Side-chain swaps in a minibinder against dephospho-CoA kinase

The target was dephospho-CoA kinase from Verrucomicrobiota, possibly a single domain of the enzyme that completes coenzyme A synthesis. The site lay toward its C-terminus, where a strand and its neighboring loops and helices offered both hydrophobic and charged side chains. All structures and binding effects described here were computed, and none was measured.

Target sequence: MSRTAGVRCGGVAFLHSQQVQFHGAHSGESRLGQRPVMSTVYGLTGGVGMGKSTVARLLAKAGLPVLDTDDLAREVVQPGEPALEAISEEFGMEFIGSDGGLDRERMAGRVFDDEAARDKLEAIIHPRVREQWLEAISGWRASGRDGVVVIPLLFEVVAESSFDRVLCVACTADTQRQRLRARSWSDAQIDGRIAAQMPIEEKMERADCVIWNEGAQEVLREQLTRIGVLGTSLP

Starting binder, 73 residues: MSLKIKNKIIKPKDDEITKEIIKLVNEYLKKKGSKEKIEIKDIQAAFIPADKKTGEIHYILVKLKSGKTIQIA

In silico complex, binder last:
Amino acid sequence: MSRTAGVRCGGVAFLHSQQVQFHGAHSGESRLGQRPVMSTVYGLTGGVGMGKSTVARLLAKAGLPVLDTDDLAREVVQPGEPALEAISEEFGMEFIGSDGGLDRERMAGRVFDDEAARDKLEAIIHPRVREQWLEAISGWRASGRDGVVVIPLLFEVVAESSFDRVLCVACTADTQRQRLRARSWSDAQIDGRIAAQMPIEEKMERADCVIWNEGAQEVLREQLTRIGVLGTSLP
Amino acid sequence: MSLKIKNKIIKPKDDEITKEIIKLVNEYLKKKGSKEKIEIKDIQAAFIPADKKTGEIHYILVKLKSGKTIQIA
Repeated sequence: MSRTAGVRCGGVAFLHSQQVQFHGAHSGESRLGQRPVMSTVYGLTGGVGMGKSTVARLLAKAGLPVLDTDDLAREVVQPGEPALEAISEEFGMEFIGSDGGLDRERMAGRVFDDEAARDKLEAIIHPRVREQWLEAISGWRASGRDGVVVIPLLFEVVAESSFDRVLCVACTADTQRQRLRARSWSDAQIDGRIAAQMPIEEKMERADCVIWNEGAQEVLREQLTRIGVLGTSLP
Repeated sequence: MSLKIKNKIIKPKDDEITKEIIKLVNEYLKKKGSKEKIEIKDIQAAFIPADKKTGEIHYILVKLKSGKTIQIA
């Protein structure tokens, strides 16, 4: 239950919108680390369809580095990555595609109804993804830079101790369903994806701050400003 | 105000918390020059964000059944 291989969740749509933001946010912040105080590292989670990607995009546009663990999960199985050797050893060479990377469709089929196979795959991928975002955090702290790691299953994988503050994006259940239906998800897909995660109420209770994603995007910006994630503009 | 309602989605019901939220919404609207008056039947949900570490309340968000969200500073 702690993770999916990224194939079964609707997070793919969120990943596409966030990939552009990763590169722009990361490259410039170390040169501006003039602050006397330590960096603040944020973990960002929330329910499926509740707007994590919208919040992440706002933060990236404001100049914060944003790193999405769904993107990292794709990166660690690219051609030449060490995880592929472990995957081929555990599952066989048939799961390595002609390009030398993971055959994601074949792997999705292999783990679809096999919890043990899903656990074995997660055990290969999760530590490598964690290593990458821990390294990013270390780099941000060394340069005095704030940063955000987006982890949809942050509490499920017990990652909260790695962050100074954990933020949870939430909305009402009605709004969540409306948004997911607007993306042409069936009620069965919606129900299944929600059931695969910790209930949103529990995520909200455990987070340090909740970002309530109802209404206009300006309402989100105001919340982020007031809790101190978005600073005032530099003079 | 009860600590148990902070950082939780509040569904309106006949209780003191909902009555206080309605009062604050209508005071805010009046100050903004609105002639709108919000009653319990108009509210879909409310949310009172607070910093978990300090308990400080930042503002109140009220989602109306019309789809509008009112932010009270």

The starting binder met the target with three strands and nearby loops. Binder Phe47 and Leu61 lay against target Trp212, while binder Asp51 and Lys63 formed salt bridges with target Arg165 and Glu214, respectively. Every swap was made in the binder, and each variant was built on and compared with the best design so far.

1. The swap p.Asp51Glu left predicted binding essentially unchanged. The longer acid kept this loop's salt bridge to target Arg165, although binder Lys53 lost a hydrogen bond to the backbone of target Asp164. Either acid apparently could reach the arginine, and the starting design was retained.

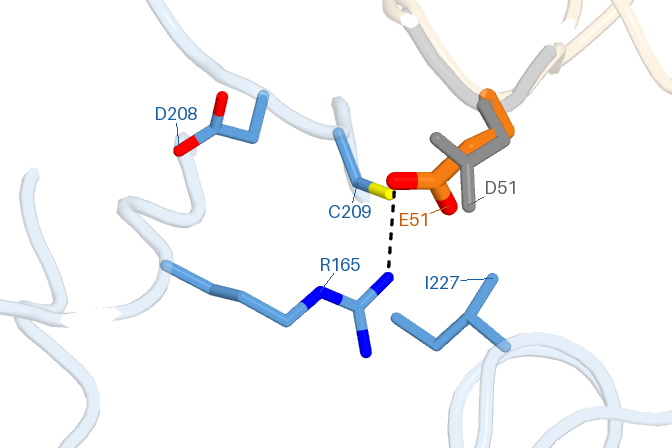
The p.Asp51Glu swap near target Arg165, Asp208, Cys209 and Ile227, with the old side chain gray, the new one orange and target residues blue. Dashes in these pictures mark polar contacts in a single prediction; a bond that most other predictions lack is treated as absent in the text.

2. With p.Ala73Lys, the binder was predicted to bind more tightly. Alanine, at the end of the third strand, had only grazed target Arg226, whereas lysine formed a salt bridge with target Glu222. Its reach and positive charge probably accounted for the gain, and the swap was carried forward.

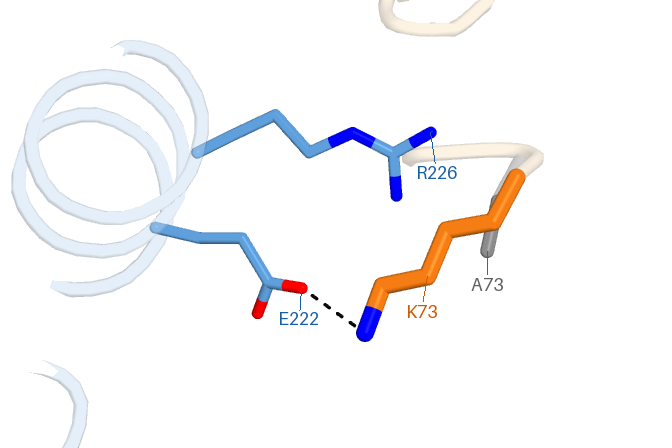
The p.Ala73Lys swap with target Glu222 and Arg226.

3. The pair p.Lys8Pro + p.Lys63Glu was predicted to destabilize the complex severely. No reliable binding arrangement emerged, so new contacts could not be assigned. Binder Lys8, in a loop, had scarcely met target Met204, but Lys63, in the second strand, had rested on target Trp212 and paired with Glu214. Reversing that charge could have caused repulsion, and proline could have distorted the loop. Neither swap was kept.

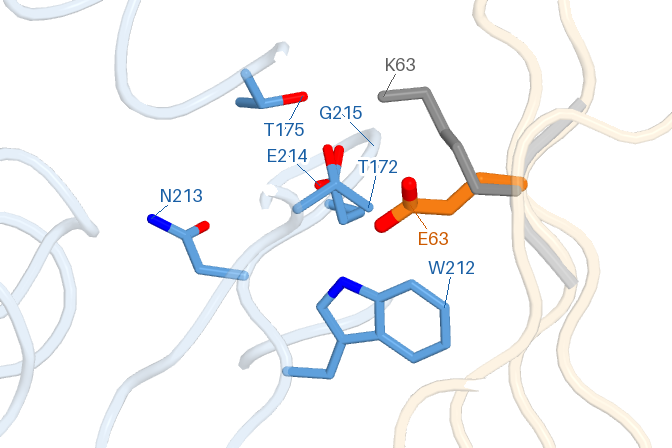
The p.Lys63Glu swap, with the variant overlaid on the earlier design's pose, near target Thr175, Trp212 and Glu214.

4. The modelled interaction got stronger with p.Thr69Val. Threonine in the third strand had touched target Val219, and valine also reached Glu214 and Gly215. Replacing a hydroxyl with a methyl group preserved the branched shape and probably allowed closer nonpolar packing. This became the best design so far.

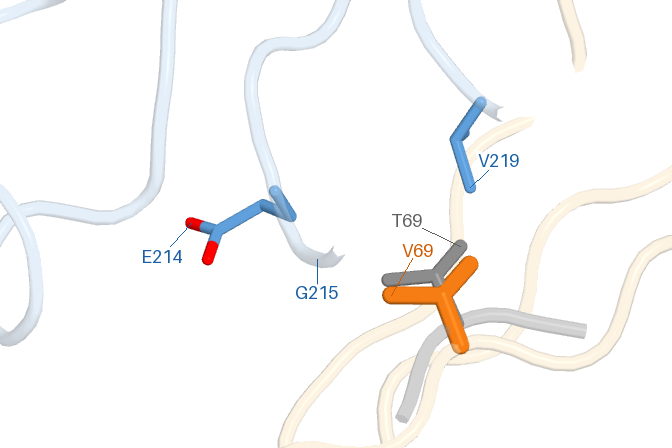
The p.Thr69Val swap with target Glu214, Gly215 and Val219.

5. The p.His58Val variant was a poorer predicted binder. Like histidine, valine at this second-strand position lay against target Arg226, and its backbone added a hydrogen bond to that residue. These contacts did not explain the decline. Histidine stayed.

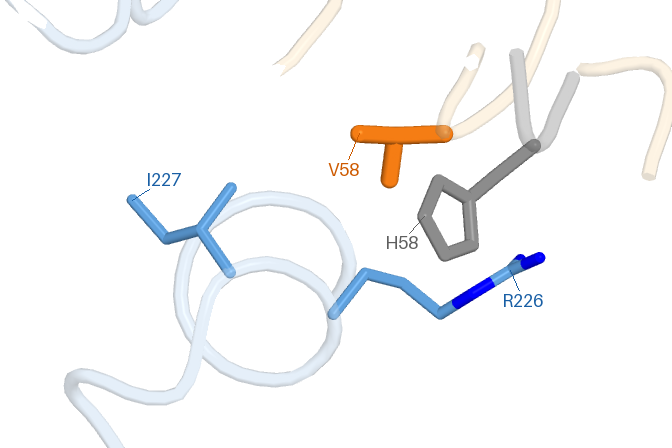
The p.His58Val swap with target Arg226 and Ile227.

6. Introducing p.Phe47Leu made little difference to predicted binding. Both side chains extended from the first strand onto target Val210 and Trp212, suggesting that this hydrophobic patch did not require an aromatic partner. Binder Lys53 gained a hydrogen bond to the backbone of target Asp164, but the variant was not adopted.

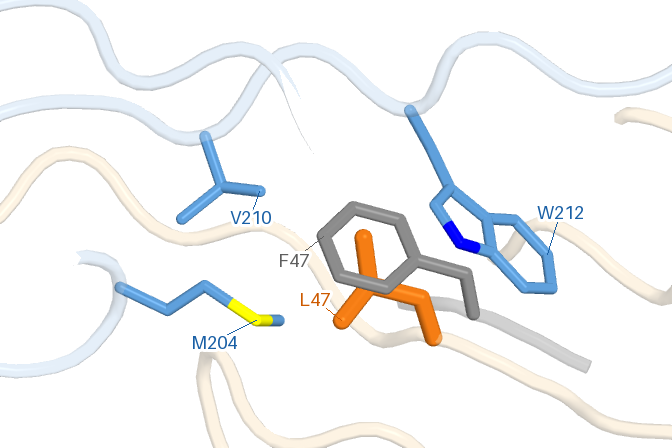
The p.Phe47Leu swap with target Met204, Val210 and Trp212.

7. Together, p.Asp51Tyr + p.His58Asp + p.Lys73Tyr were predicted to diminish binding greatly. The tyrosines removed the salt bridges to target Arg165 and Glu222. Binder Tyr51 instead lay against target Cys209 and Ile227, and Tyr73 against Arg226, which also formed a salt bridge with binder Asp58. The new contacts may not have compensated for the lost charge pairs, though no swap could be blamed individually. All were discarded.

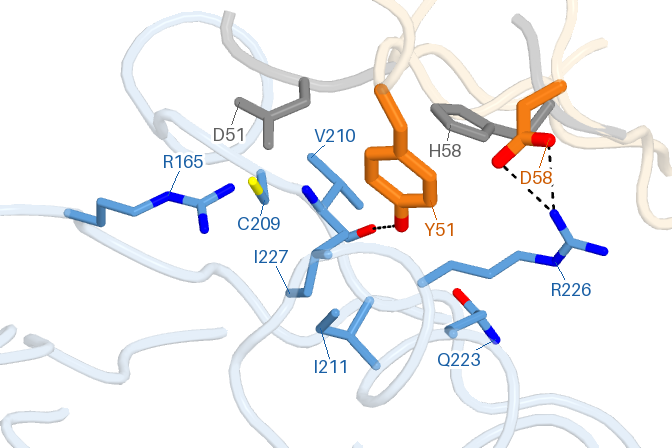
The p.Asp51Tyr and p.His58Asp swaps near target Arg165, Cys209, Arg226 and Ile227.

8. Predicted binding held roughly steady with p.His58Ala + p.Leu61Asn + p.Gln71Glu. Binder Ala58 retained little contact with target Arg226. In the second strand, Asn61 stayed on target Trp212 but traded leucine's packing with Val219 and Gln223 for a hydrogen bond to the Glu214 backbone. In the third, Glu71 left target Val219 and bonded to the Ala216 backbone. Polar gains may have offset packing losses, and the best design so far stood.

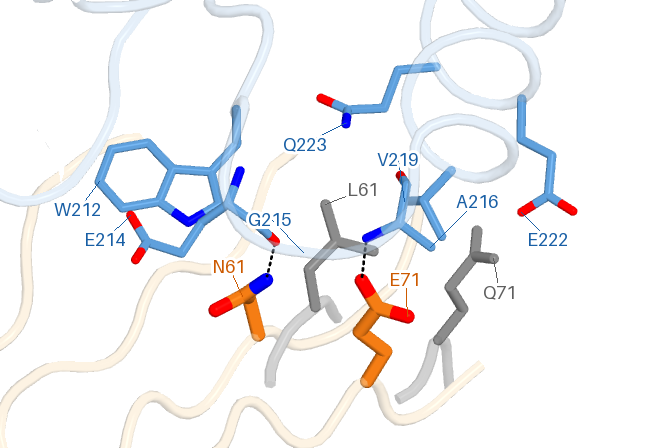
The p.Leu61Asn and p.Gln71Glu swaps near target Trp212, Glu214, Ala216, Val219 and Gln223.

9. The variant p.Ala46Leu + p.Lys63Glu + p.Gln71Val was predicted to bind far more weakly. Binder Lys63 had engaged target Thr175, Trp212 and Glu214, but glutamate held no lasting contact. Nor did Leu46, where alanine in the first strand had brushed Trp212. Binder Val71 extended its packing from target Val219 to Glu222 and Arg226. The charge reversal shared with variant 3 was a plausible cause, although it was never tested alone. The variant was dropped.

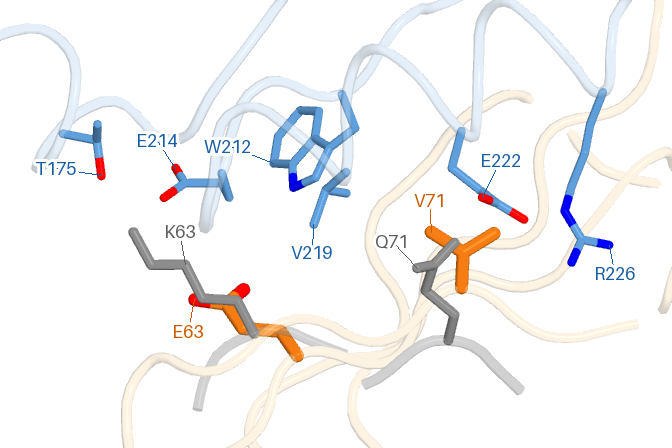
The p.Gln71Val and p.Lys63Glu swaps near target Thr175, Trp212, Glu214, Val219, Glu222 and Arg226.

10. The combination p.Pro49Ala + p.His58Val + p.Ile72Val was predicted to boost binding. Binder Val58 made the same contacts as in variant 5, Ala49 just reached target Val210, and position 72 still had no persistent partner. Binder Tyr59 gained a hydrogen bond to the Val210 backbone and packing with target Ile227, while Val69 lost target Val219 and Lys73 lost its salt bridge. Removing proline from the first strand may have let the binder settle differently. Valine 58 alone had lowered predicted binding, so its effect seemed to depend on context. All three swaps were carried forward.

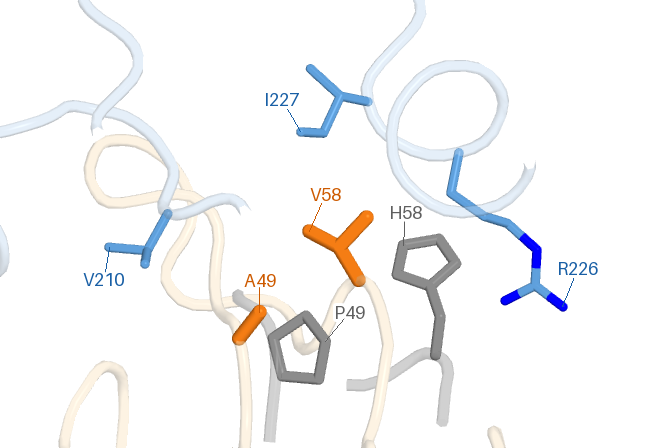
The p.His58Val and p.Pro49Ala swaps with target Val210, Arg226 and Ile227.

11. The modelled interaction was about as strong after p.Phe47Met + p.Tyr59Thr + p.Lys73Tyr. Binder Met47 kept target Trp212 but exchanged Met204 and Val210 for Thr172 and Glu214. In the second strand, Thr59 preserved only the packing with target Gln223 from tyrosine's broad network, while Tyr73 kept the backbone hydrogen bond to target Arg226. New hydrogen bonds from binder Asn7, Gln44 and Ile48 may have made up the difference. The swaps were not retained.

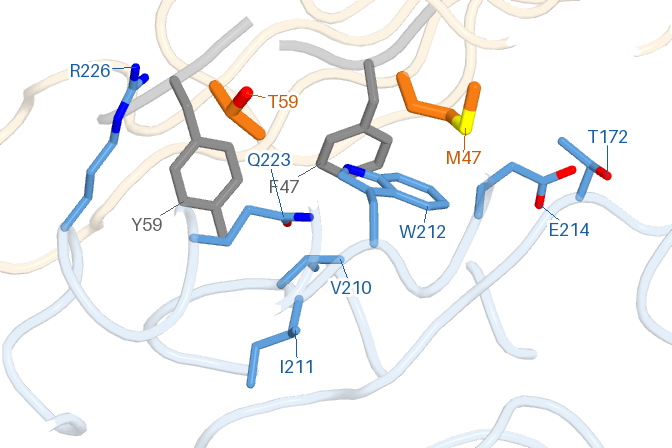
The p.Tyr59Thr and p.Phe47Met swaps near target Thr172, Val210, Trp212, Glu214, Gln223 and Arg226.

12. On its own, p.Leu61Tyr produced a much poorer predicted binder. Tyrosine still met target Trp212 but touched Val219 in place of Gln223. Nearby, binder Tyr59 lost contact with target Arg226 and bonded to the Trp212 backbone. Since the smaller asparagine had been tolerated in variant 8, the ring was probably too bulky for this spot. Leucine remained.

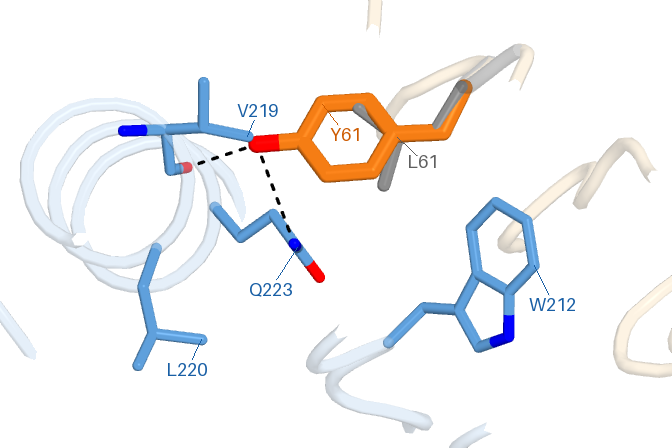
The p.Leu61Tyr swap with target Trp212, Val219, Leu220 and Gln223.

13. With p.Gly33Lys + p.Tyr59Phe + p.Val69Ser, the modelled interaction got much weaker. Binder loop position 33 stayed clear of the target. Phe59, lacking the hydroxyl, lost hydrogen bonds to target Val210 and Gln223 and packing with Arg226 and Ile227. Ser69 replaced valine's packing on target Glu214 and Gly215 with a hydrogen bond to the Glu214 backbone, and binder Lys63 lost its bond to target Thr175. Similar losses at position 59 had been tolerated in variant 11, so they were not a sufficient explanation. The set was rejected.

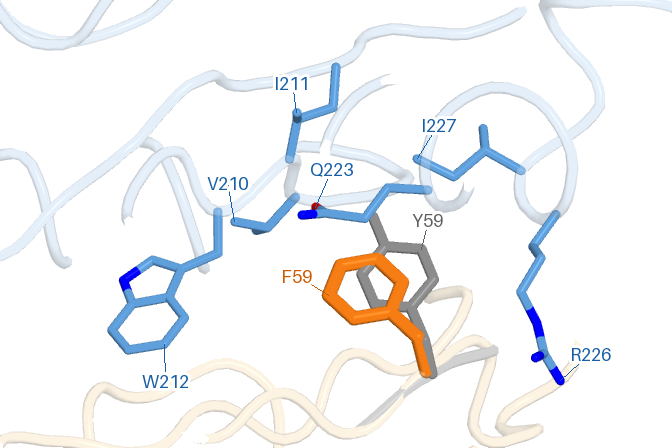
The p.Tyr59Phe swap near target Val210, Gln223, Arg226 and Ile227.

14. The swap p.Lys53Ser was predicted to diminish binding. This loop lysine had lightly touched target Asp164 and Asp208, whereas serine made no stable contact, and binder Val58 lost its packing with target Arg226. Even a loosely placed positive charge may have helped near the two acids. Lysine was kept.

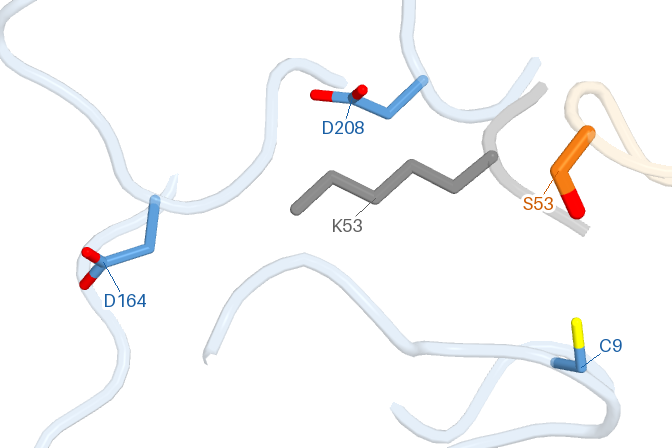
The p.Lys53Ser swap with target Cys9, Asp164 and Asp208.

15. The pair p.Gln44Glu + p.Phe47Leu was predicted to stabilize the complex. Binder Leu47 kept target Val210 and Trp212 but lost Met204, and binder Lys53 gained packing with target Asp208. In the first strand, Gln44 had lacked a regular partner, and Glu44 sat near the like charge of target Asp174. The contacts offered no clear explanation, and leucine alone had been neutral in an earlier background. Both swaps were adopted.

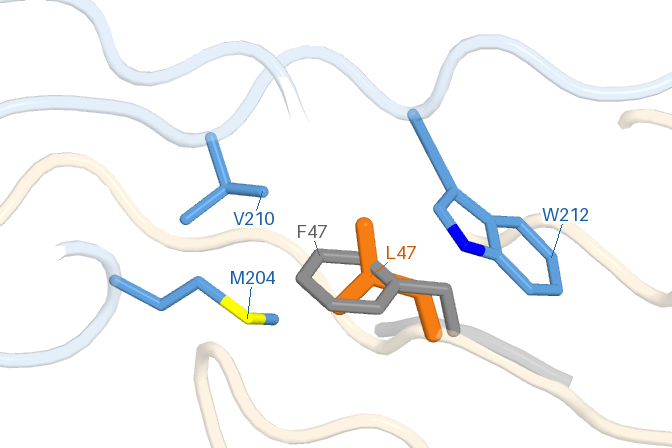
The p.Phe47Leu swap with target Met204, Val210 and Trp212.

Variant 15 was the best design overall, with a confidently modelled interface and far tighter predicted binding than the start. It carried p.Gln44Glu + p.Phe47Leu + p.Pro49Ala + p.His58Val + p.Thr69Val + p.Ile72Val + p.Ala73Lys.

Final binder: MSLKIKNKIIKPKDDEITKEIIKLVNEYLKKKGSKEKIEIKDIEAALIAADKKTGEIVYILVKLKSGKVIQVK

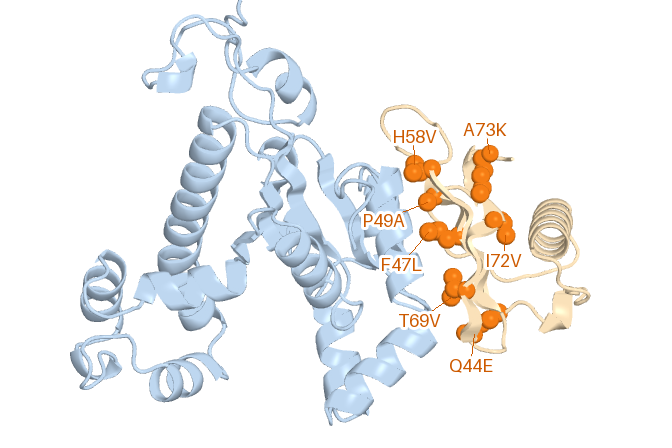
The whole final complex, with the target pale blue, the binder pale orange and side chains that differ from the start as orange spheres.

The predictions favored hydrophobic cover over target Val210 and Trp212, with leucine or phenylalanine at binder position 47 and a side chain of modest size, such as leucine, at 61. They preferred valine to threonine at binder 69, beside target Glu214 and Gly215. Binder Tyr59 linked target Val210 to the helix bearing Gln223, Arg226 and Ile227, although threonine was tolerated alongside other swaps.

Around this core, the predictions favored complementary charges: an acid at binder 51 for target Arg165, lysine at 63 for Glu214, and lysine at 53 near Asp164 and Asp208. Lysine also outperformed alanine at binder 73, though its salt bridge did not persist. The clearest swaps to avoid were tyrosine at 61 and serine at 53, followed by glutamate at 63, for which the evidence came only from combined swaps.